Designing a minibinder against a transposase domain

The target was a transposase IS204/IS1001/IS1096/IS1165 zinc-finger domain-containing protein from Lentilactobacillus rapi, possibly just one domain of it.

Target sequence: MEELIGQLDANLKVDNLQINHQTIEFWIHSKNSESPCPKCHQYSQKIHGHYIHTIQDLPIQGKTVYLHINVKRFQCTNPQCSVKTFGEYFKFSEPKAQKTKRLVDTIVDLSLDKSSLTAVYDFHQIGIKVKKSSLCNYQKKNSSN

Starting binder, 63 residues: GPEQEAYLEELEGELGDLSMIIRAIKNRKDRNSPKAQKYLRENQADYAEVLQMYEDVKAEMAQ

Folding the sequences together gives this model.
């Protein structure tokens, strides 16, 4: 199992694993002790804290895979940079994204062979969780007349 | 409030996912096919909608 996660990033370590009926959940962290600031690109080794970020990856044996990443938060040590803290950089996803790049590439490839709402059902059958259109849960609209 | 902050984080996650989707479509060999262009326009529209929701919530929180 750790070798499959290592394909995302060789410095990832699996802290815990839970296999459920429909999901596989990994708790992971990185062995990296430094990360580049997103604004000035200078590396920092000064860890300021950490937080959990959950991201979906490619399915395993039809089960949906979730990675619960203990992301290090670094202080930017460049006195000329306006960023004070930033989350650890990972090549395999955009910041705050809910899916890895490899999962997104798979979804795009499969979606271009499908043309309808049945694509959501097909994705779920193989363990990929997707939402049909981008309507968000929060109702922004005030009461209208 | 805490519910609005959680919602903003959800919207930021969707924007991140949509940006990766849009980039992935644009990197394909068949990116100019009618099917790929339709999929691209749909995801760009979704991105614009989610971005507008994000900005609206931010504006409400500033009131």
């Amino acid at each position: 199992m750790e070798e499959l996660i290592g394909q995302l990033d060789a410095n990832l370590k699996v802290d815990n694993l839970q296999i459920n009926h429909q999901t596989i959940e990994f708790w992971i962290h990185s062995k990296n002790s430094e990360s580049p600031c997103p604004k000035c690109h200078q590396y920092s080794q000064k860890i300021h804290g950490h937080y959990i970020h959950t991201i979906q990856d490619l399915p395993i044996q039809g089960k949906t895979v979730y990675l619960h990443i203990n992301v290090k938060r670094f202080q930017c040590t460049n006195p000329q940079c306006s960023v004070k803290t930033f989350g650890e950089y990972f090549k395999f996803s955009e910041p705050k994204a809910q899916k890895t790049k490899r999962l997104v590439d798979t979804i795009v490839d499969l979606s271009l062979d499908k043309s309808s709402l049945t694509a959501v059902y097909d994705f779920h059958q193989i363990g990929i969780k997707v939402k049909k259109s981008s309507l968000c849960n929060y109702q922004k609209k005030n009461s209208s007349n | 409030g805490p519910e609005q902050e959680a919602y903003l984080e959800e919207l930021e996650g969707e924007l991140g996912d949509l940006s990766m989707i849009i980039r992935a479509i644009k990197n394909r060999k068949d990116r100019n096919s009618p099917k790929a262009q339709k999929y691209l326009r749909e995801n760009q529209a979704d991105y614009a909608e989610v971005l507008q929701m994000y900005e609206d919530v931010k504006a409400e929180m500033a009131q």

The site combined a helical face (V104, V108, L112), a charged loop (E94 to T100) and the region from K131 to N142. The binder approached it with two helices and a connecting loop. Below, residues numbered above 90 are the target's, and the rest are the binder's. All structures and binding effects, however plausible, were computed rather than measured.

Step 1. G16T replaced a first-helix glycine that only grazed E94 and A97. The predicted verdict was improved binding, and this became the current lead. T16 packed against K96 and A97, probably filling space that glycine had left empty, although the E14–K131 salt bridge was lost.

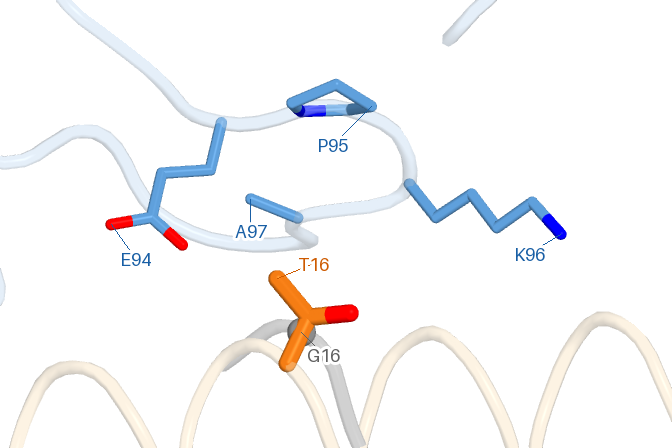
G16T beside target E94, P95, K96 and A97, with the old side chain gray, the new one orange and target residues blue. Dashes in these pictures mark polar contacts in a single prediction; the description keeps to bonds found in a majority of the models.

Step 2. L11Y+I21M changed two first-helix residues: L11 brushed S134, and I21 rested on V104 and V108. The predicted affinity trailed that of the current lead, so the pair was dropped. M21 added I107 to its partners, Y11 skimmed C136 and Y138, and E3 paired with K141. These contacts did not explain the decline.

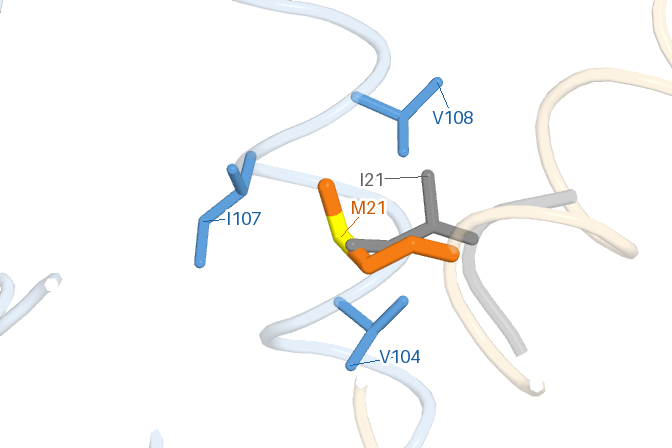
I21M with target V104, I107 and V108.

Step 3. M20Q+V57F altered M20, which lay against E94, K101 and V104, and second-helix V57, which grazed Y138. For this binder, the pair was predicted to hinder binding greatly and was discarded. Q20 touched A97 and V104 and hydrogen-bonded to the K99 backbone, while F57 found no stable partner. The binder shifted, breaking the E12–K96 salt bridge. Losing methionine's nonpolar packing may have contributed.

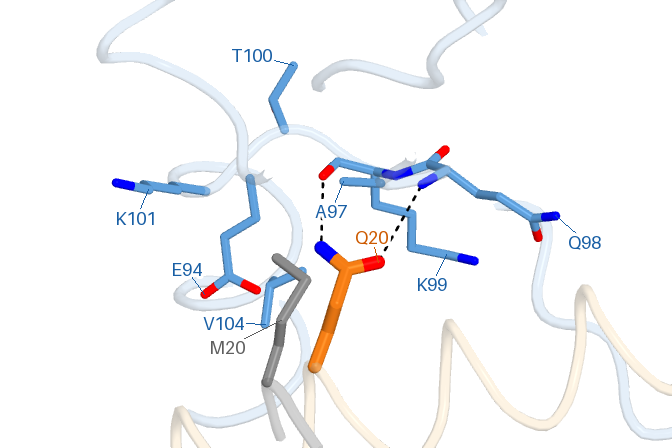
M20Q with target E94, A97 to K101, and V104.

Step 4. G13Q added a side chain where the first helix lightly touched K96 and Q98. The change sharply decreased predicted affinity and was not kept. No reliable binding arrangement emerged, perhaps because glutamine needed more room than this close approach allowed.

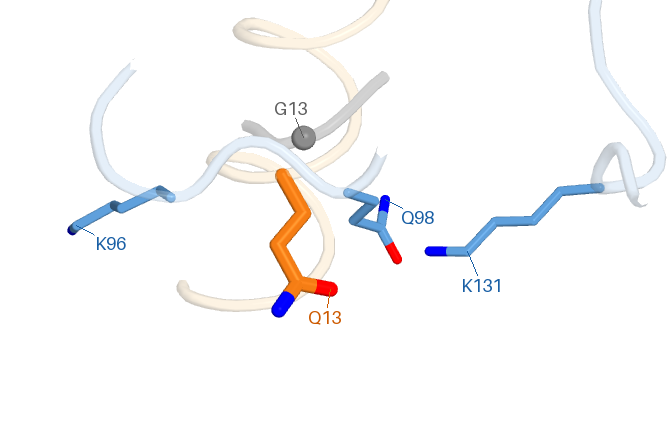
G13Q with target K96, Q98 and K131.

Step 5. M20D put a carboxylate in place of the methionine lying against E94, K101 and V104. The computed verdict was greatly reduced binding, and the lead stood. The binder could not be placed with confidence. A short, charged side chain probably could not cover V104, and may have repelled E94.

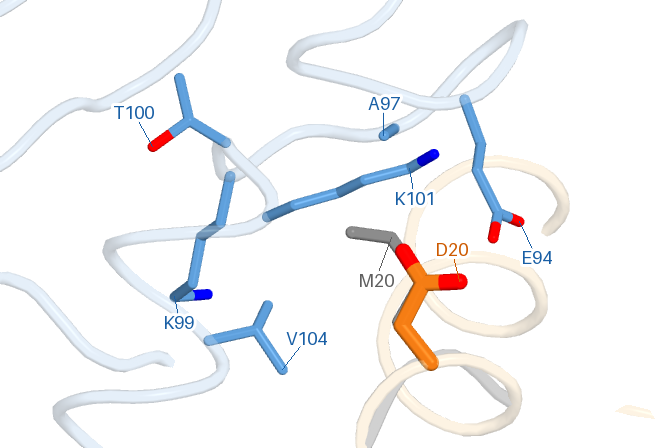
M20D overlaid on the earlier pose, with target E94, A97, K99, T100, K101 and V104.

Step 6. Y39E replaced a second-helix tyrosine that covered V108, S111 and L112 and hydrogen-bonded to S111. The expected affinity fell far short of the current lead's, so it was dropped. No dependable complex was found, suggesting that this largely hydrophobic patch suited a broad ring better than a charge.

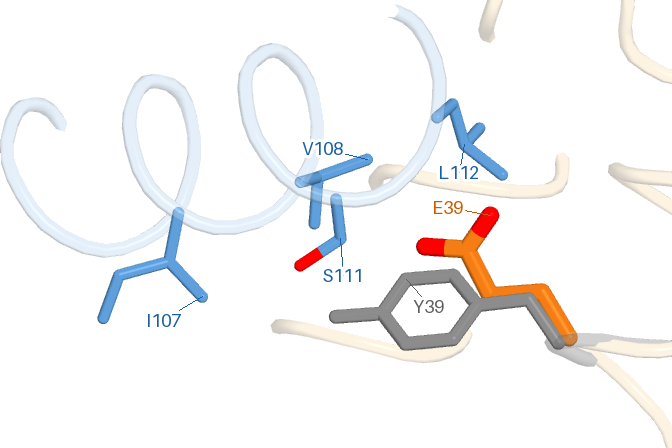
Y39E overlaid on the earlier pose, with target I107, V108, S111 and L112.

Step 7. E12D+R28Q changed E12, salt-bridged to K96, and the loop residue R28, which bridged to D109 and D113 and leaned on L112. The pair was predicted to hinder binding severely and was set aside. D12 kept its bridge. Q28 packed against V108 and L112 but offered D109 only a hydrogen bond. The missing positive charge was the likelier cause, though it was not tested alone.

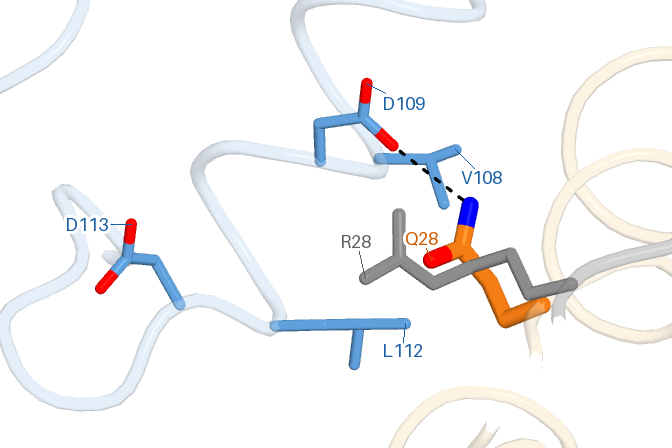
R28Q with target V108, D109, L112 and D113.

Step 8. E42K+D46N replaced two second-helix acids, neither of which had a lasting target contact in the current lead. The change increased predicted affinity, and both replacements were carried forward. K42 hydrogen-bonded to S116, and N46 brushed S134. Elsewhere, K35 took over from R28 in pairing with D113, and Y7 hydrogen-bonded to the Y138 backbone. The new bonds may have helped, but neither replacement could be credited separately.

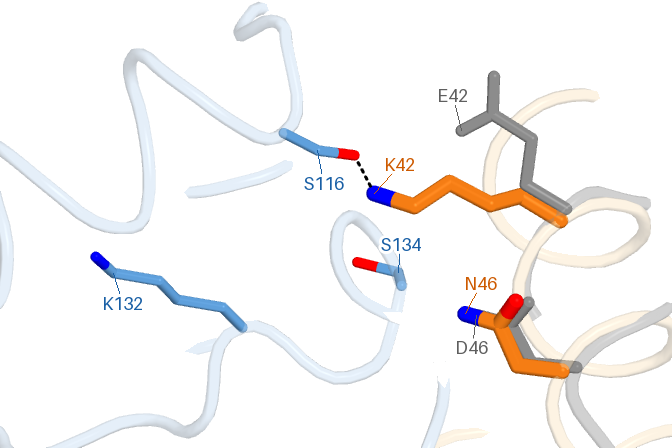
E42K+D46N with target S116, K132 and S134.

Step 9. Y7T shortened the first-helix residue that bonded to the Y138 backbone. The predicted verdict was much weaker binding, so tyrosine stayed. The model gave no trustworthy placement. Threonine retained a hydroxyl but probably lacked the reach and aromatic surface to engage Y138.

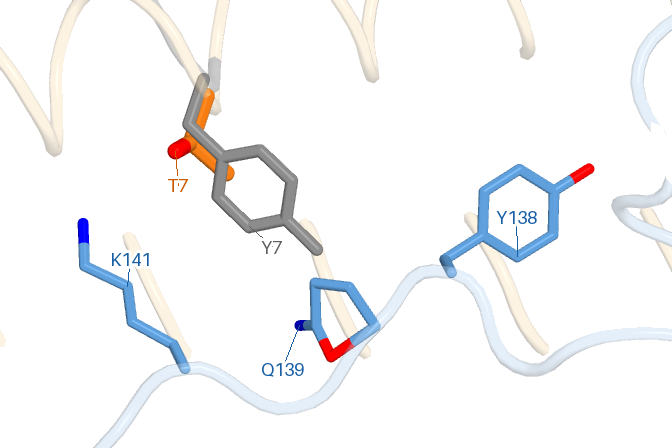
Y7T overlaid on the earlier pose, with target Y138, Q139 and K141.

Step 10. E14Y+M53Y replaced E14, which grazed Q98 and K131, and second-helix M53, which had no consistent partner. The computed affinity lagged far behind the current lead's, and neither was kept. Y14 packed against L135, while Y53 lay along C136, Q139 and K140, making backbone hydrogen bonds. Y7 switched to L135, and K35 left D113 for L112. The added rings may have disturbed better interactions than they created.

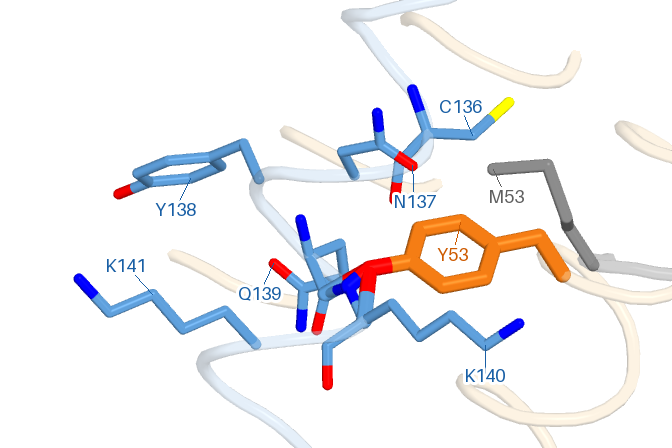
M53Y with target C136 to K141.

Step 11. Q4E+D17A changed Q4, which had no regular target contact, and D17, which hydrogen-bonded to the backbone of Q98 and K99 and salt-bridged to K99. This pair was expected to hinder binding badly and was discarded. Neither new residue engaged the target, and the binder moved, losing the E10–K131 bridge and the T16–K96 packing. Removal of the aspartate anchor was the probable, though unisolated, cause.

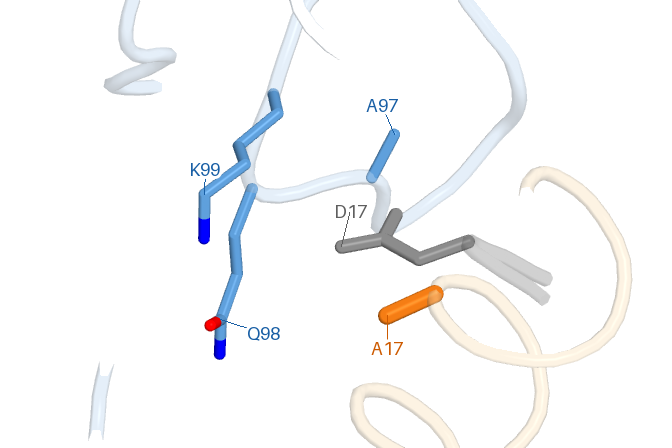
D17A with target A97, Q98 and K99.

Step 12. L18P introduced proline at a first-helix position with no sustained target contact. Predicted affinity decreased steeply, leaving the lead unchanged. No credible pose remained. Proline lacks a backbone NH and probably distorted the helix carrying D17, M20 and I21.

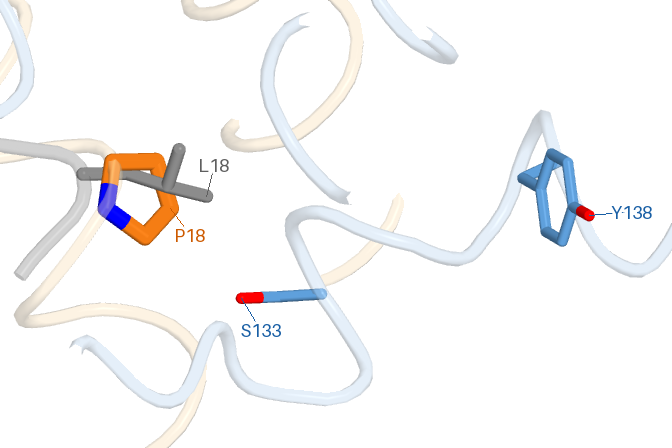
L18P with target S133 and Y138.

Step 13. L18I+M20L exchanged hydrophobic residues at L18, still without a partner, and M20, which met E94, K101 and V104. The modelled verdict was strongly reduced binding, and the pair was dropped. I18 stayed unengaged, L20 no longer reached K101, and the K35–D113 and K42–S116 links disappeared. Methionine's length and flexibility may have mattered, although I18 could also have unsettled the helix.

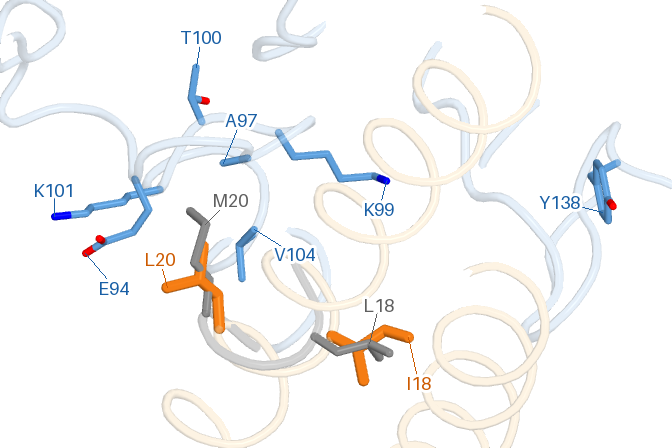
L18I+M20L with target E94, A97, K99, T100, K101, V104 and Y138.

Step 14. I25R replaced a first-helix isoleucine resting on V108. The predicted affinity was far below the current lead's, so it was not retained. R25 instead hydrogen-bonded to N142 and touched S143. The binder shifted, parting I21 from V104 and D17 from the K99 backbone. A long, charged side chain apparently fitted poorly against V108.

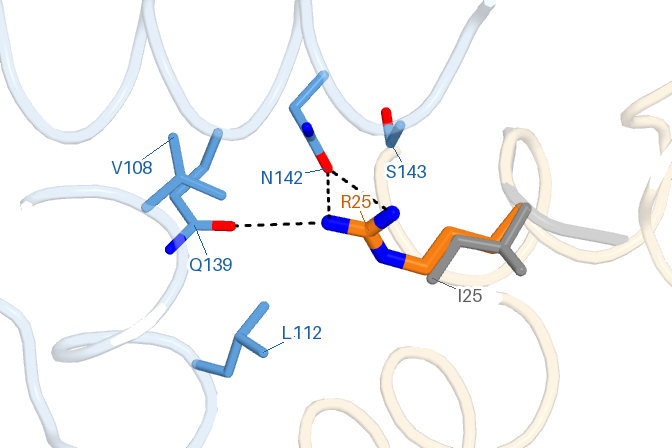
I25R, with the old binder overlaid on the new pose, beside target V108, L112, Q139, N142 and S143.

Step 15. Y7F+K42E altered the residues hydrogen-bonded to the Y138 backbone and to S116, respectively. Together they were predicted to hinder binding greatly and were discarded. F7 packed against Y138, E42 lost S116, and K35 gave up D113 to R28. Reversing the charge at 42 may have undone the gain of step 8, but the missing hydroxyl could also have counted.

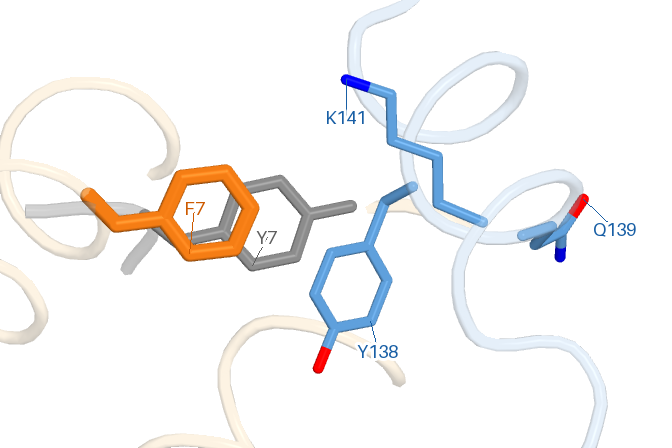
Y7F with target Y138, Q139 and K141.

Step 16. E10W replaced a first-helix glutamate that hydrogen-bonded to Q98 and salt-bridged to K131. Computed affinity decreased drastically, so glutamate stayed. The complex could not be modelled convincingly. Tryptophan could not pair with the lysine's charge and may have crowded this polar spot.

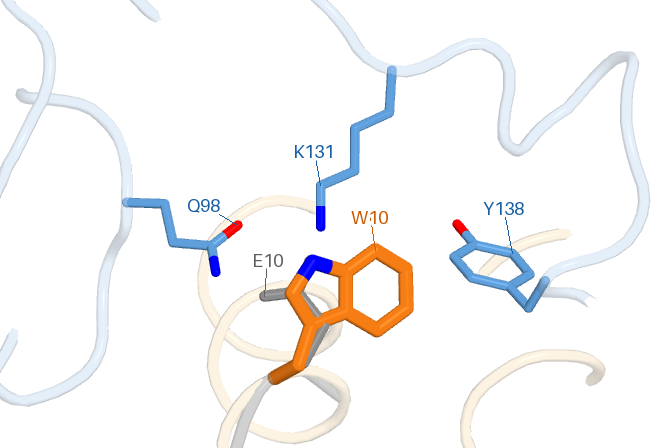
E10W overlaid on the earlier pose, with target Q98, K131 and Y138.

Step 17. I25V trimmed one carbon from the residue resting on V108. The predicted verdict was improved binding, and it was kept. V25 still packed against V108, while Y7 lost its hydrogen bond but lay against Y138. A smaller hydrophobic side chain may have seated more comfortably, though the contacts showed no clear reason.

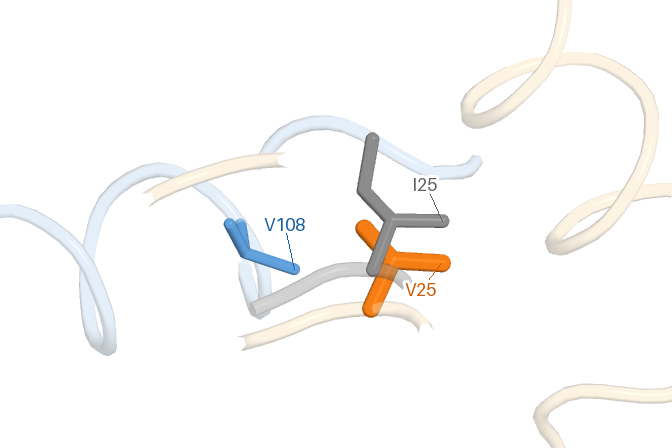
I25V with target V108.

The best design carried G16T+I25V+E42K+D46N and was predicted to bind far better than the start, with a confidently modelled interface.

Final binder: GPEQEAYLEELEGELTDLSMIIRAVKNRKDRNSPKAQKYLRKNQANYAEVLQMYEDVKAEMAQ

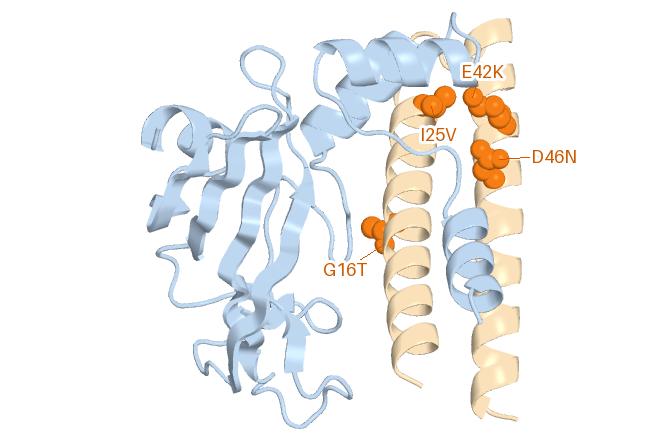
The final complex, with the target pale blue, the binder pale orange and side chains that differ from the start as orange spheres.

For this target, the predictions favored nonpolar cover over V104, V108 and L112: methionine at binder position 20, isoleucine at 21, a compact valine at 25 and tyrosine at 39. Along the target's charged loop, they favored glycine at 13, threonine at 16 and aspartate at 17, with acids at 10 and 12 facing K131 and K96. The preferred designs also placed R23, R28 and K35 opposite E94, D109 and D113, lysine at 42 near S116 (together with N46), and tyrosine at 7 beside Y138. Some of these preferences rested only on paired replacements or retained contacts.

The predictions disfavored charges on the hydrophobic face, added bulk at 10 or 13, proline within the first helix, and removal of the charged anchors. Extra contacts were not enough to raise predicted affinity when they came with the loss of established ones.